# Point mutations in a minibinder against a DjlA N-terminal domain-containing protein

Target, a co-chaperone DjlA N-terminal domain-containing protein from Alphaproteobacteria (possibly one domain of it): MFEAIRNFFASAEADLRPETDPHVAACTLLVEAALADGIYADCEQDQIRDILTGAFGLSDARVAHVLEQGEELAESAVDHHRFTKVVKACLSRQERIALVEQLWLVALADGEKSPFEDAFIRRIGPLLAVDDRDRIFARTRAEARLRTR

Starting minibinder, 64 residues: SPRKERRRSLRIALMDLKFIYTDINIAIEELEGVEGEIVEELTELREEVSKVILKIIGKLRAMQ

Predicted structure:
Amino acid sequence: MFEAIRNFFASAEADLRPETDPHVAACTLLVEAALADGIYADCEQDQIRDILTGAFGLSDARVAHVLEQGEELAESAVDHHRFTKVVKACLSRQERIALVEQLWLVALADGEKSPFEDAFIRRIGPLLAVDDRDRIFARTRAEARLRTR
Amino acid sequence: SPRKERRRSLRIALMDLKFIYTDINIAIEELEGVEGEIVEELTELREEVSKVILKIIGKLRAMQ
Repeated sequence: MFEAIRNFFASAEADLRPETDPHVAACTLLVEAALADGIYADCEQDQIRDILTGAFGLSDARVAHVLEQGEELAESAVDHHRFTKVVKACLSRQERIALVEQLWLVALADGEKSPFEDAFIRRIGPLLAVDDRDRIFARTRAEARLRTR
Repeated sequence: SPRKERRRSLRIALMDLKFIYTDINIAIEELEGVEGEIVEELTELREEVSKVILKIIGKLRAMQ
């Protein structure tokens, strides 16, 4: 469960653009992981929906909104750093490690190994301040979860 | 199919270029307030990279 994301301001005093919303920023990174090999498959989008519903605890309406915004930003944004900065600022260390695990779940959703998704997640890890050991364990956990399906 | 391979190649190149853009931003952040002329040069480089990124984004959208 992503506690820091759930504690995000929703008050009338918060004026948040999509690229500064941590739900949207994390979702954008998940979509970018899916796009890393150049193909955005339905199974990867379905996995992202499951993550937004389950791990992030979002309502169906919120999931639809966040996914639409994340997909748009993944297609239009020129850098990854905007989103990794938001995630790093808003998520705890344990939540950032959990996000790396979710990135692997998305990348491996179709059952194929791709050097491009591996390269993407290896590059994102340091930007999220997730060390190599935690990134490797996160991959192992994701692989184990896909095997028990 | 040649069209599917072209789209795939554009997306792979796009991902790499977005990381280049990101690394330039990180370099600018490190040098901001320290090396003004280098920051200016990096800002110009970032702009040129963004032009190529936006061109690829446009091509991908036209293929939809």

The site comprised the target segment from E32 to Y40, a stretch from E72 to H81 that included the A77–V78–D79 loop, and a helical surface bearing F116, F120, R123, I124 and L127. Helix 1 of the binder reached all three regions, while helix 2 lay against target E72, S76 and V78.

All structures and binding outcomes were computed, not measured. Each variant carried one binder mutation and was compared with the baseline, meaning the best design up to that point.

## 1. L54Q

With L54Q, affinity for the target was predicted to stay about the same. Binder L54, on helix 2, had rested against target V78, whereas the polar glutamine only grazed it. This suggested that the hydrophobic contact at position 54 contributed little. The starting design remained the baseline.

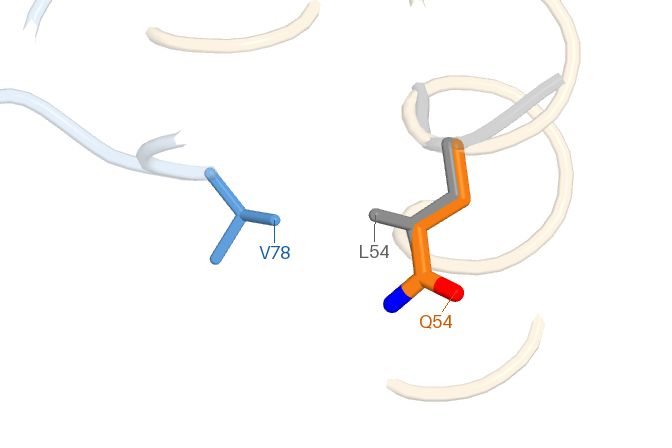
Binder L54Q beside target V78, with the old side chain in gray, the new one in orange and target residues in blue. Here and below, any dashes link polar atoms that lie close in one sampled model; the text goes by what most predictions agree on, which may be fewer bonds.

## 2. I26V

For I26V, the computed call was no real difference. Binder I26, on helix 1, had only brushed target H81 and L127, and the shorter valine made no lasting contact with the target. There was apparently little to lose by trimming this side chain, and the mutation was not kept.

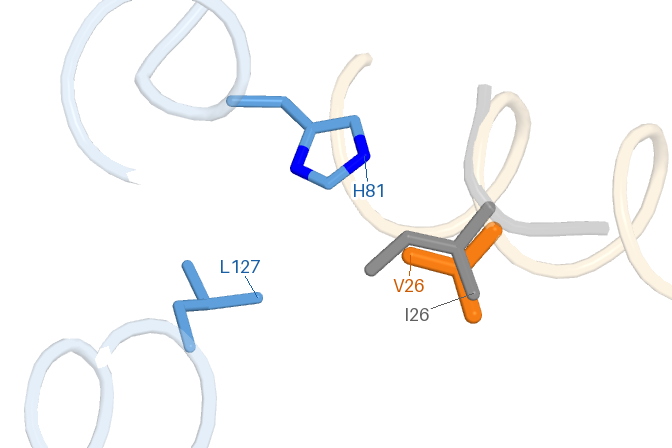
Binder I26V with target H81 and L127.

## 3. I26K

When the binder took on I26K, the expected result was essentially unchanged binding. Lysine lay against target L127, presumably through its aliphatic stem, where isoleucine had made only glancing contact. Position 26 thus tolerated both a smaller and a charged residue without benefiting from either. The baseline retained I26.

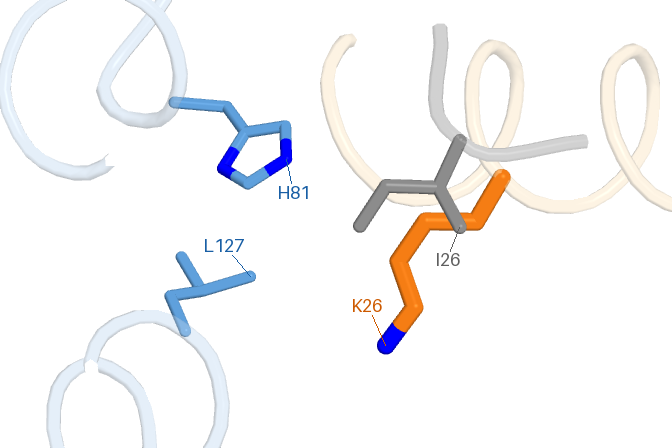
Binder I26K with target H81 and L127.

## 4. N25M

The N25M mutation was roughly neutral with respect to predicted affinity. Binder N25, on helix 1, had formed a hydrogen bond with target D79; methionine gave this up and leaned on target H81. The salt bridge to target R123 also passed from binder D23 to D16. The new packing may have offset the lost polar contact, or neither may have mattered much. The mutation was not adopted.

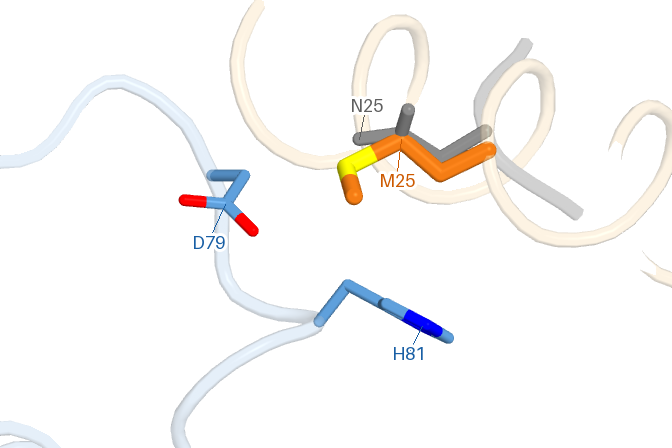
Binder N25M with target D79 and H81.

## 5. Y21H

Against this target, Y21H was predicted to be favorable. Binder Y21, on helix 1, had lain across target loop residues V78 and D79. Histidine preserved that packing and added a hydrogen bond to D79, whose carboxylate is a natural partner for an imidazole NH. Binder K18 also gained contact with target D79 and binder F19 with target L127, while binder D16 replaced D23 in the salt bridge to target R123.

That exchange had brought no benefit in N25M, so the new hydrogen bond or a closer fit around the smaller ring seemed a likelier explanation. Y21H was carried forward into the baseline.

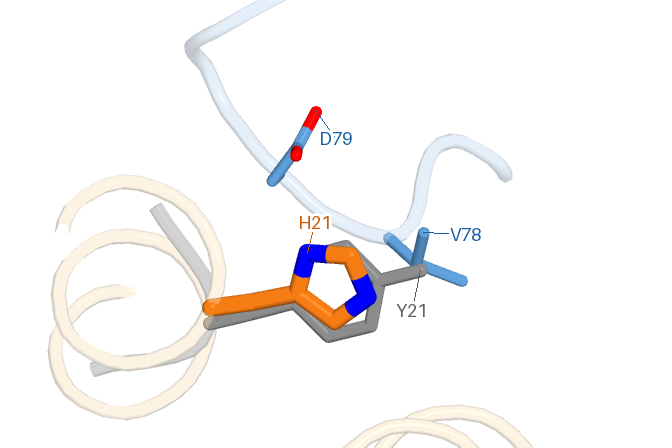
Binder Y21H with target V78 and D79.

## 6. T22Q

In the case of T22Q, modelled binding suffered. Binder T22, on helix 1, had hydrogen-bonded to the backbone of target H80 and H81 while nestling against H81 and L127. Glutamine kept the packing and bonded to both backbone and side chain of H81, but lost the bond to H80. Binder N25 also lost contact with target H81, and binder E29 its salt bridge to target K85.

A short hydroxyl-bearing side chain probably suited this close approach to the target backbone better than a long, flexible amide. T22 was retained.

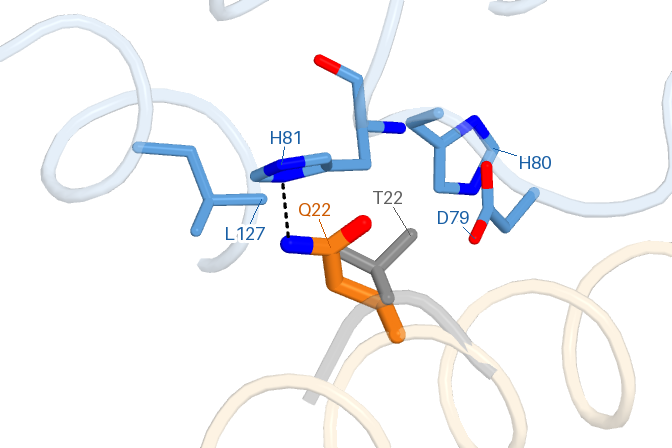
Binder T22Q with target D79, H80, H81 and L127.

## 7. T22K

With T22K, affinity for the target was predicted to fall sharply. The variant could not be placed reliably on the target, so its contacts were unknown. Lysine probably could not reproduce the short-range bonds from threonine to the backbone of target H80 and H81, and its length and charge may have been hard to accommodate there. The baseline was unchanged.

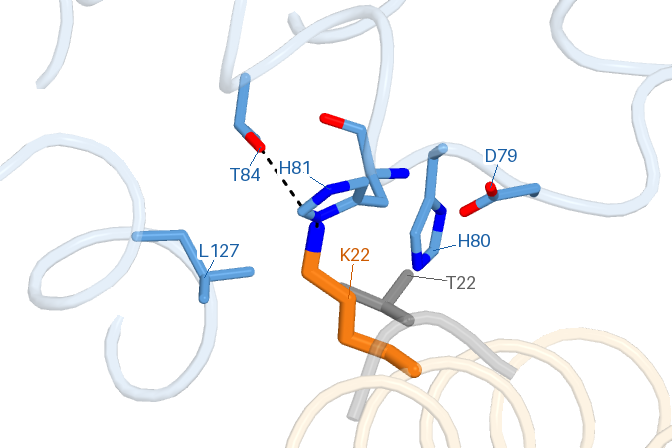
Binder T22K with target D79, H80, H81, T84 and L127.

## 8. R11Q

For R11Q, the prediction was no appreciable difference. In the baseline, binder R11 on helix 1 touched target L35 and G38 and hydrogen-bonded to the G38 backbone. Glutamine kept only the packing against G38. The other arginine contacts therefore appeared dispensable, at least with a neutral polar replacement. R11 stayed in place.

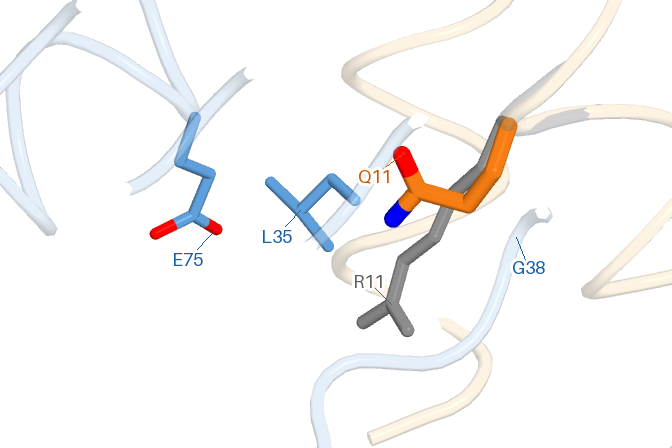
Binder R11Q with target L35, G38 and E75.

## 9. F19Y

When the binder took on F19Y, the computed result was weaker binding. Binder F19, on helix 1, had sat among target H80, F120, R123, I124 and L127. Tyrosine lost contact with I124 and L127, although it gained a backbone hydrogen bond with R123. Binder T22 lost its bond to the target H81 backbone and its contact with target L127, and the salt bridge to target R123 returned from binder D16 to D23.

The added hydroxyl was probably ill suited to this largely hydrophobic patch, shifting the ring and disturbing its neighbors. The mutation was discarded.

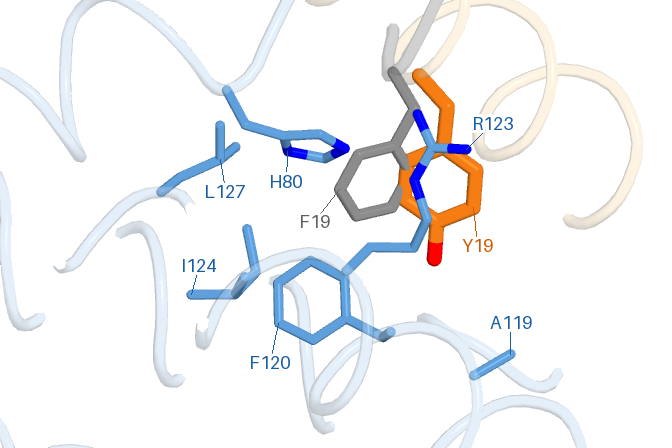
Binder F19Y with target H80, A119, F120, R123, I124 and L127.

## 10. K18R

The K18R mutation left predicted affinity about where it was. Binder K18, on helix 1, had formed a salt bridge with target E32 and hydrogen bonds to the backbone of target A74 and A77, while lying along V78, D79 and H80. Arginine lost the salt bridge, kept the other contacts and added a bond to the target E75 backbone. Binder R8 meanwhile exchanged its contacts with target D37, G38 and I39 for packing against F116.

Either cationic side chain could apparently serve as a donor to the target's backbone carbonyls. The baseline kept K18.

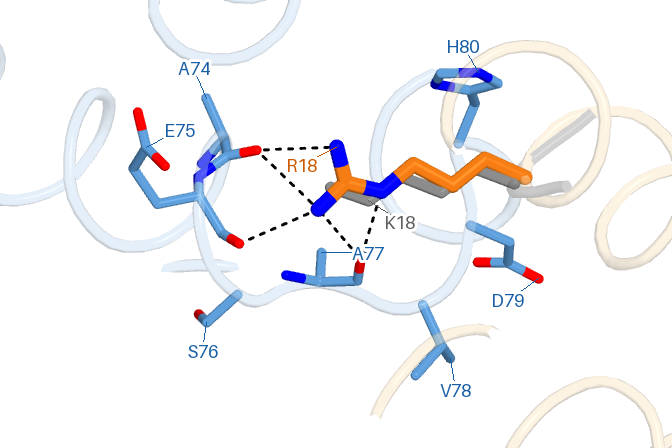
Binder K18R with target residues A74 through H80.

## 11. F19L

Against this target, F19L was computed to be unfavorable. Leucine still reached target H80 and R123 but lost the contacts that phenylalanine had made with F120, I124 and L127. Hydrophobicity alone therefore seemed insufficient. Taken with F19Y, this suggested that the patch called for both the reach of an aromatic ring and a nonpolar tip. Binder F19 was retained.

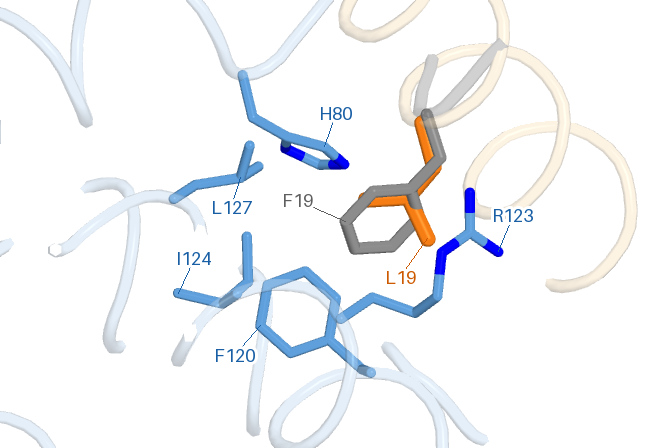
Binder F19L with target H80, F120, R123, I124 and L127.

## 12. R11E

As for R11E, predicted binding suffered. Glutamate touched only target G38, giving up arginine's backbone hydrogen bond and its contact with target L35. Binder R8 also ceased to rest on target G38 and I39, and binder I12 on target D37.

Glutamine had lost the same contacts at position 11 without penalty, which pointed to the negative charge as the cause. Repulsion from acidic target residues in the area, such as D37 or E75, may have loosened this end of helix 1. The mutation was not kept.

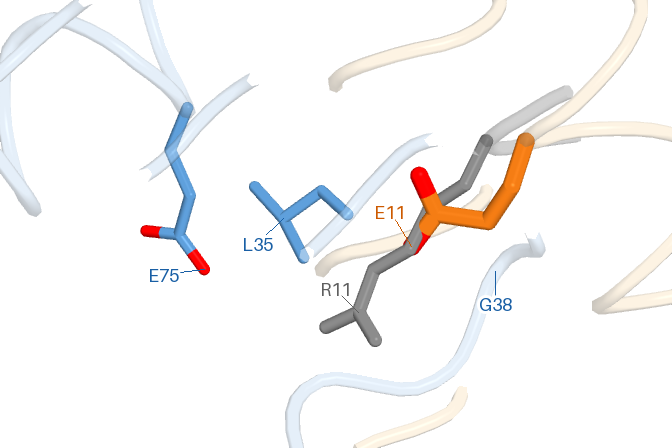
Binder R11E with target L35, G38 and E75.

## 13. K18L

With K18L, affinity was expected to drop steeply. No dependable bound arrangement emerged for this variant. A leucine side chain could supply neither lysine's salt bridge to target E32 nor its hydrogen bonds to the backbone of target A74 and A77. Since arginine had been tolerated without the salt bridge, the likely requirement was a long, positively charged hydrogen-bond donor. Binder K18 was retained.

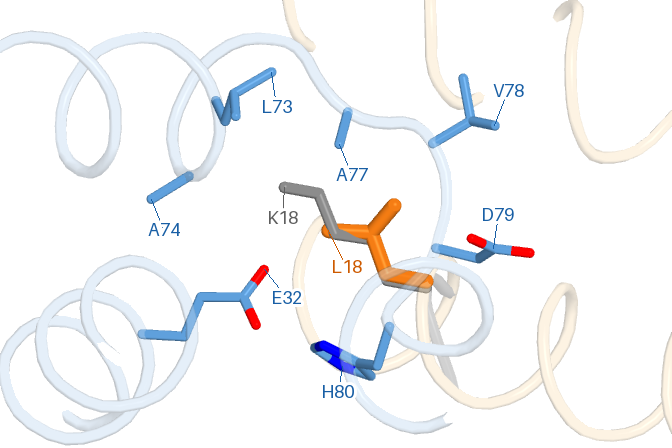
Binder K18L, superimposed on the earlier design's pose, with target E32, L73, A74, A77, V78, D79 and H80.

## 14. I53S

For I53S, the computed call was better binding. Binder I53, on helix 2, had rested against target V78, and serine did likewise. Elsewhere, binder H21 and N25 both lost their hydrogen bonds to target D79.

These contacts did not explain the gain, although a smaller side chain may have let helix 2 settle more comfortably beside the target loop. The bonds to D79 were evidently not essential in this setting. I53S joined Y21H in the baseline.

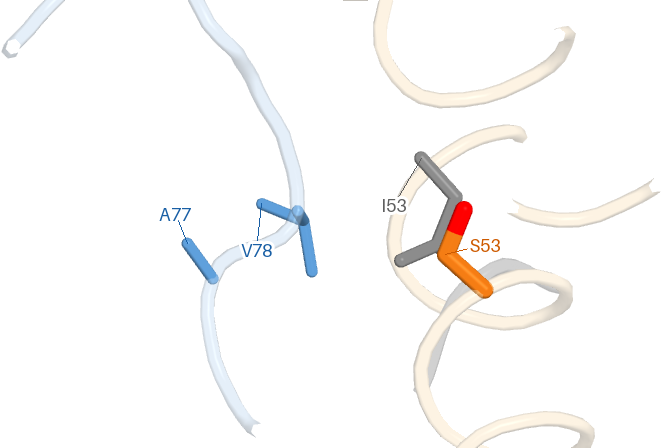
Binder I53S with target A77 and V78.

## 15. N25T

When the binder took on N25T, the result was a large improvement in predicted binding. Binder N25, by then no longer bonded to target D79, had leaned on target H81. Threonine kept that contact, while binder E29 lost its salt bridge with target K85.

The contacts left the gain unexplained. The compact, branched threonine may have fitted H81 more snugly; methionine had touched the same residue without benefit, though in an earlier baseline. N25T was carried forward with Y21H and I53S.

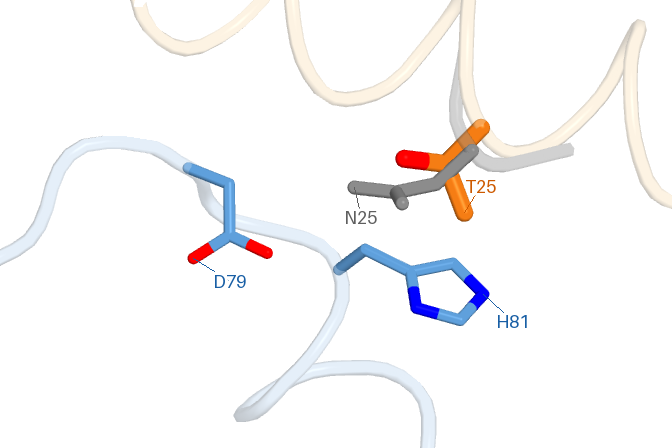
Binder N25T with target D79 and H81.

## 16. S53I

The S53I mutation reduced predicted affinity for the target. The restored isoleucine touched target V78, as serine had, but binder R61, farther along helix 2, lost its packing against target E75. Serine was thus preferred with either asparagine or threonine at binder position 25. Extra bulk at position 53 may have altered how the helix sat, although the local contacts did not establish this. S53 was retained.

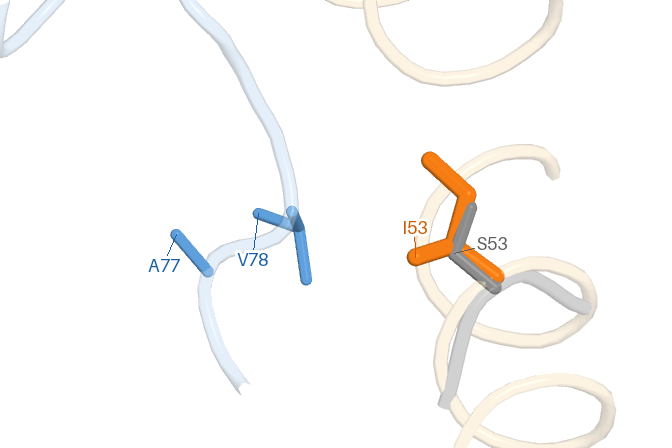
Binder S53I with target A77 and V78.

## 17. S50M

Against this target, S50M had no clear predicted effect. Binder S50, on helix 2, had scarcely reached target V78, whereas methionine lay against it. As at binder positions 53 and 54, a more hydrophobic neighbor for this valine appeared to offer no advantage. The mutation was not adopted.

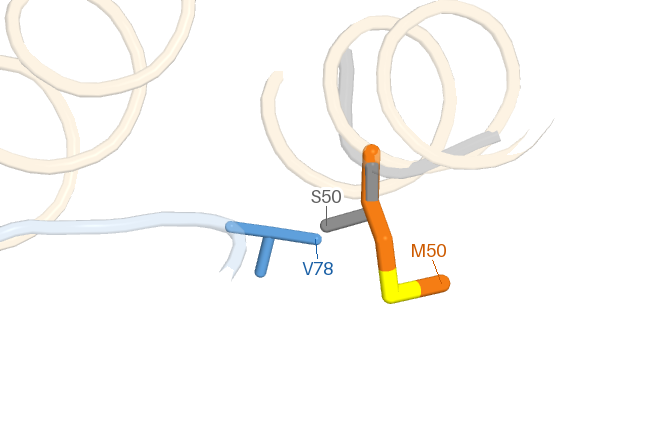
Binder S50M with target V78.

## Final design

The best design combined Y21H, N25T and I53S. It was predicted to bind far better than the starting design, and its interface was modelled with confidence.

Final sequence: SPRKERRRSLRIALMDLKFIHTDITIAIEELEGVEGEIVEELTELREEVSKVSLKIIGKLRAMQ

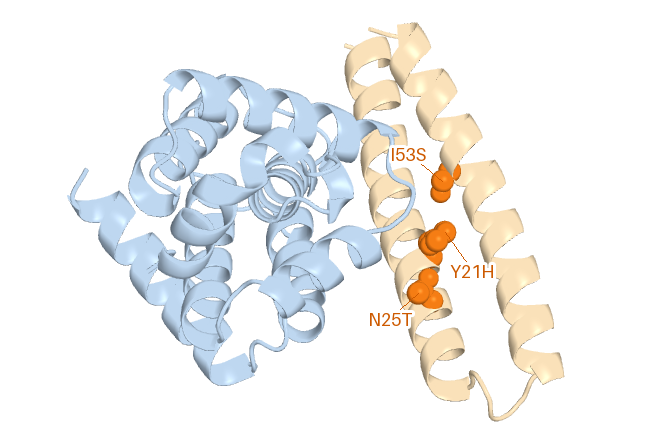
The final complex, with the target in pale blue, the binder in pale orange and the side chains changed by Y21H, N25T and I53S as orange spheres.

## What the target wanted from a binder

The predictions favored an interface built on binder positions 18, 19 and 22 of helix 1. Position 18 needed lysine or arginine, able to donate hydrogen bonds to the target backbone at A74 and A77. Position 19 did best with phenylalanine, which spanned target F120, I124 and L127. Position 22 did best with threonine, bonded to the backbone of target H80 and H81.

Around this core, the predictions favored compact polar residues: histidine at binder position 21 beside target V78 and D79, threonine at 25 against target H81, and serine at 53 beside target V78. The last two gains could not have been read from the contacts alone. Binder position 11 accepted arginine or glutamine, and positions 26, 50 and 54 were indifferent to the changes tried.

The changes to avoid, according to the predictions, were above all leucine at binder position 18 and lysine at 22, followed by glutamine at 22, a hydroxylated ring or smaller side chain at 19, a negative charge at 11 and the bulkier isoleucine at 53.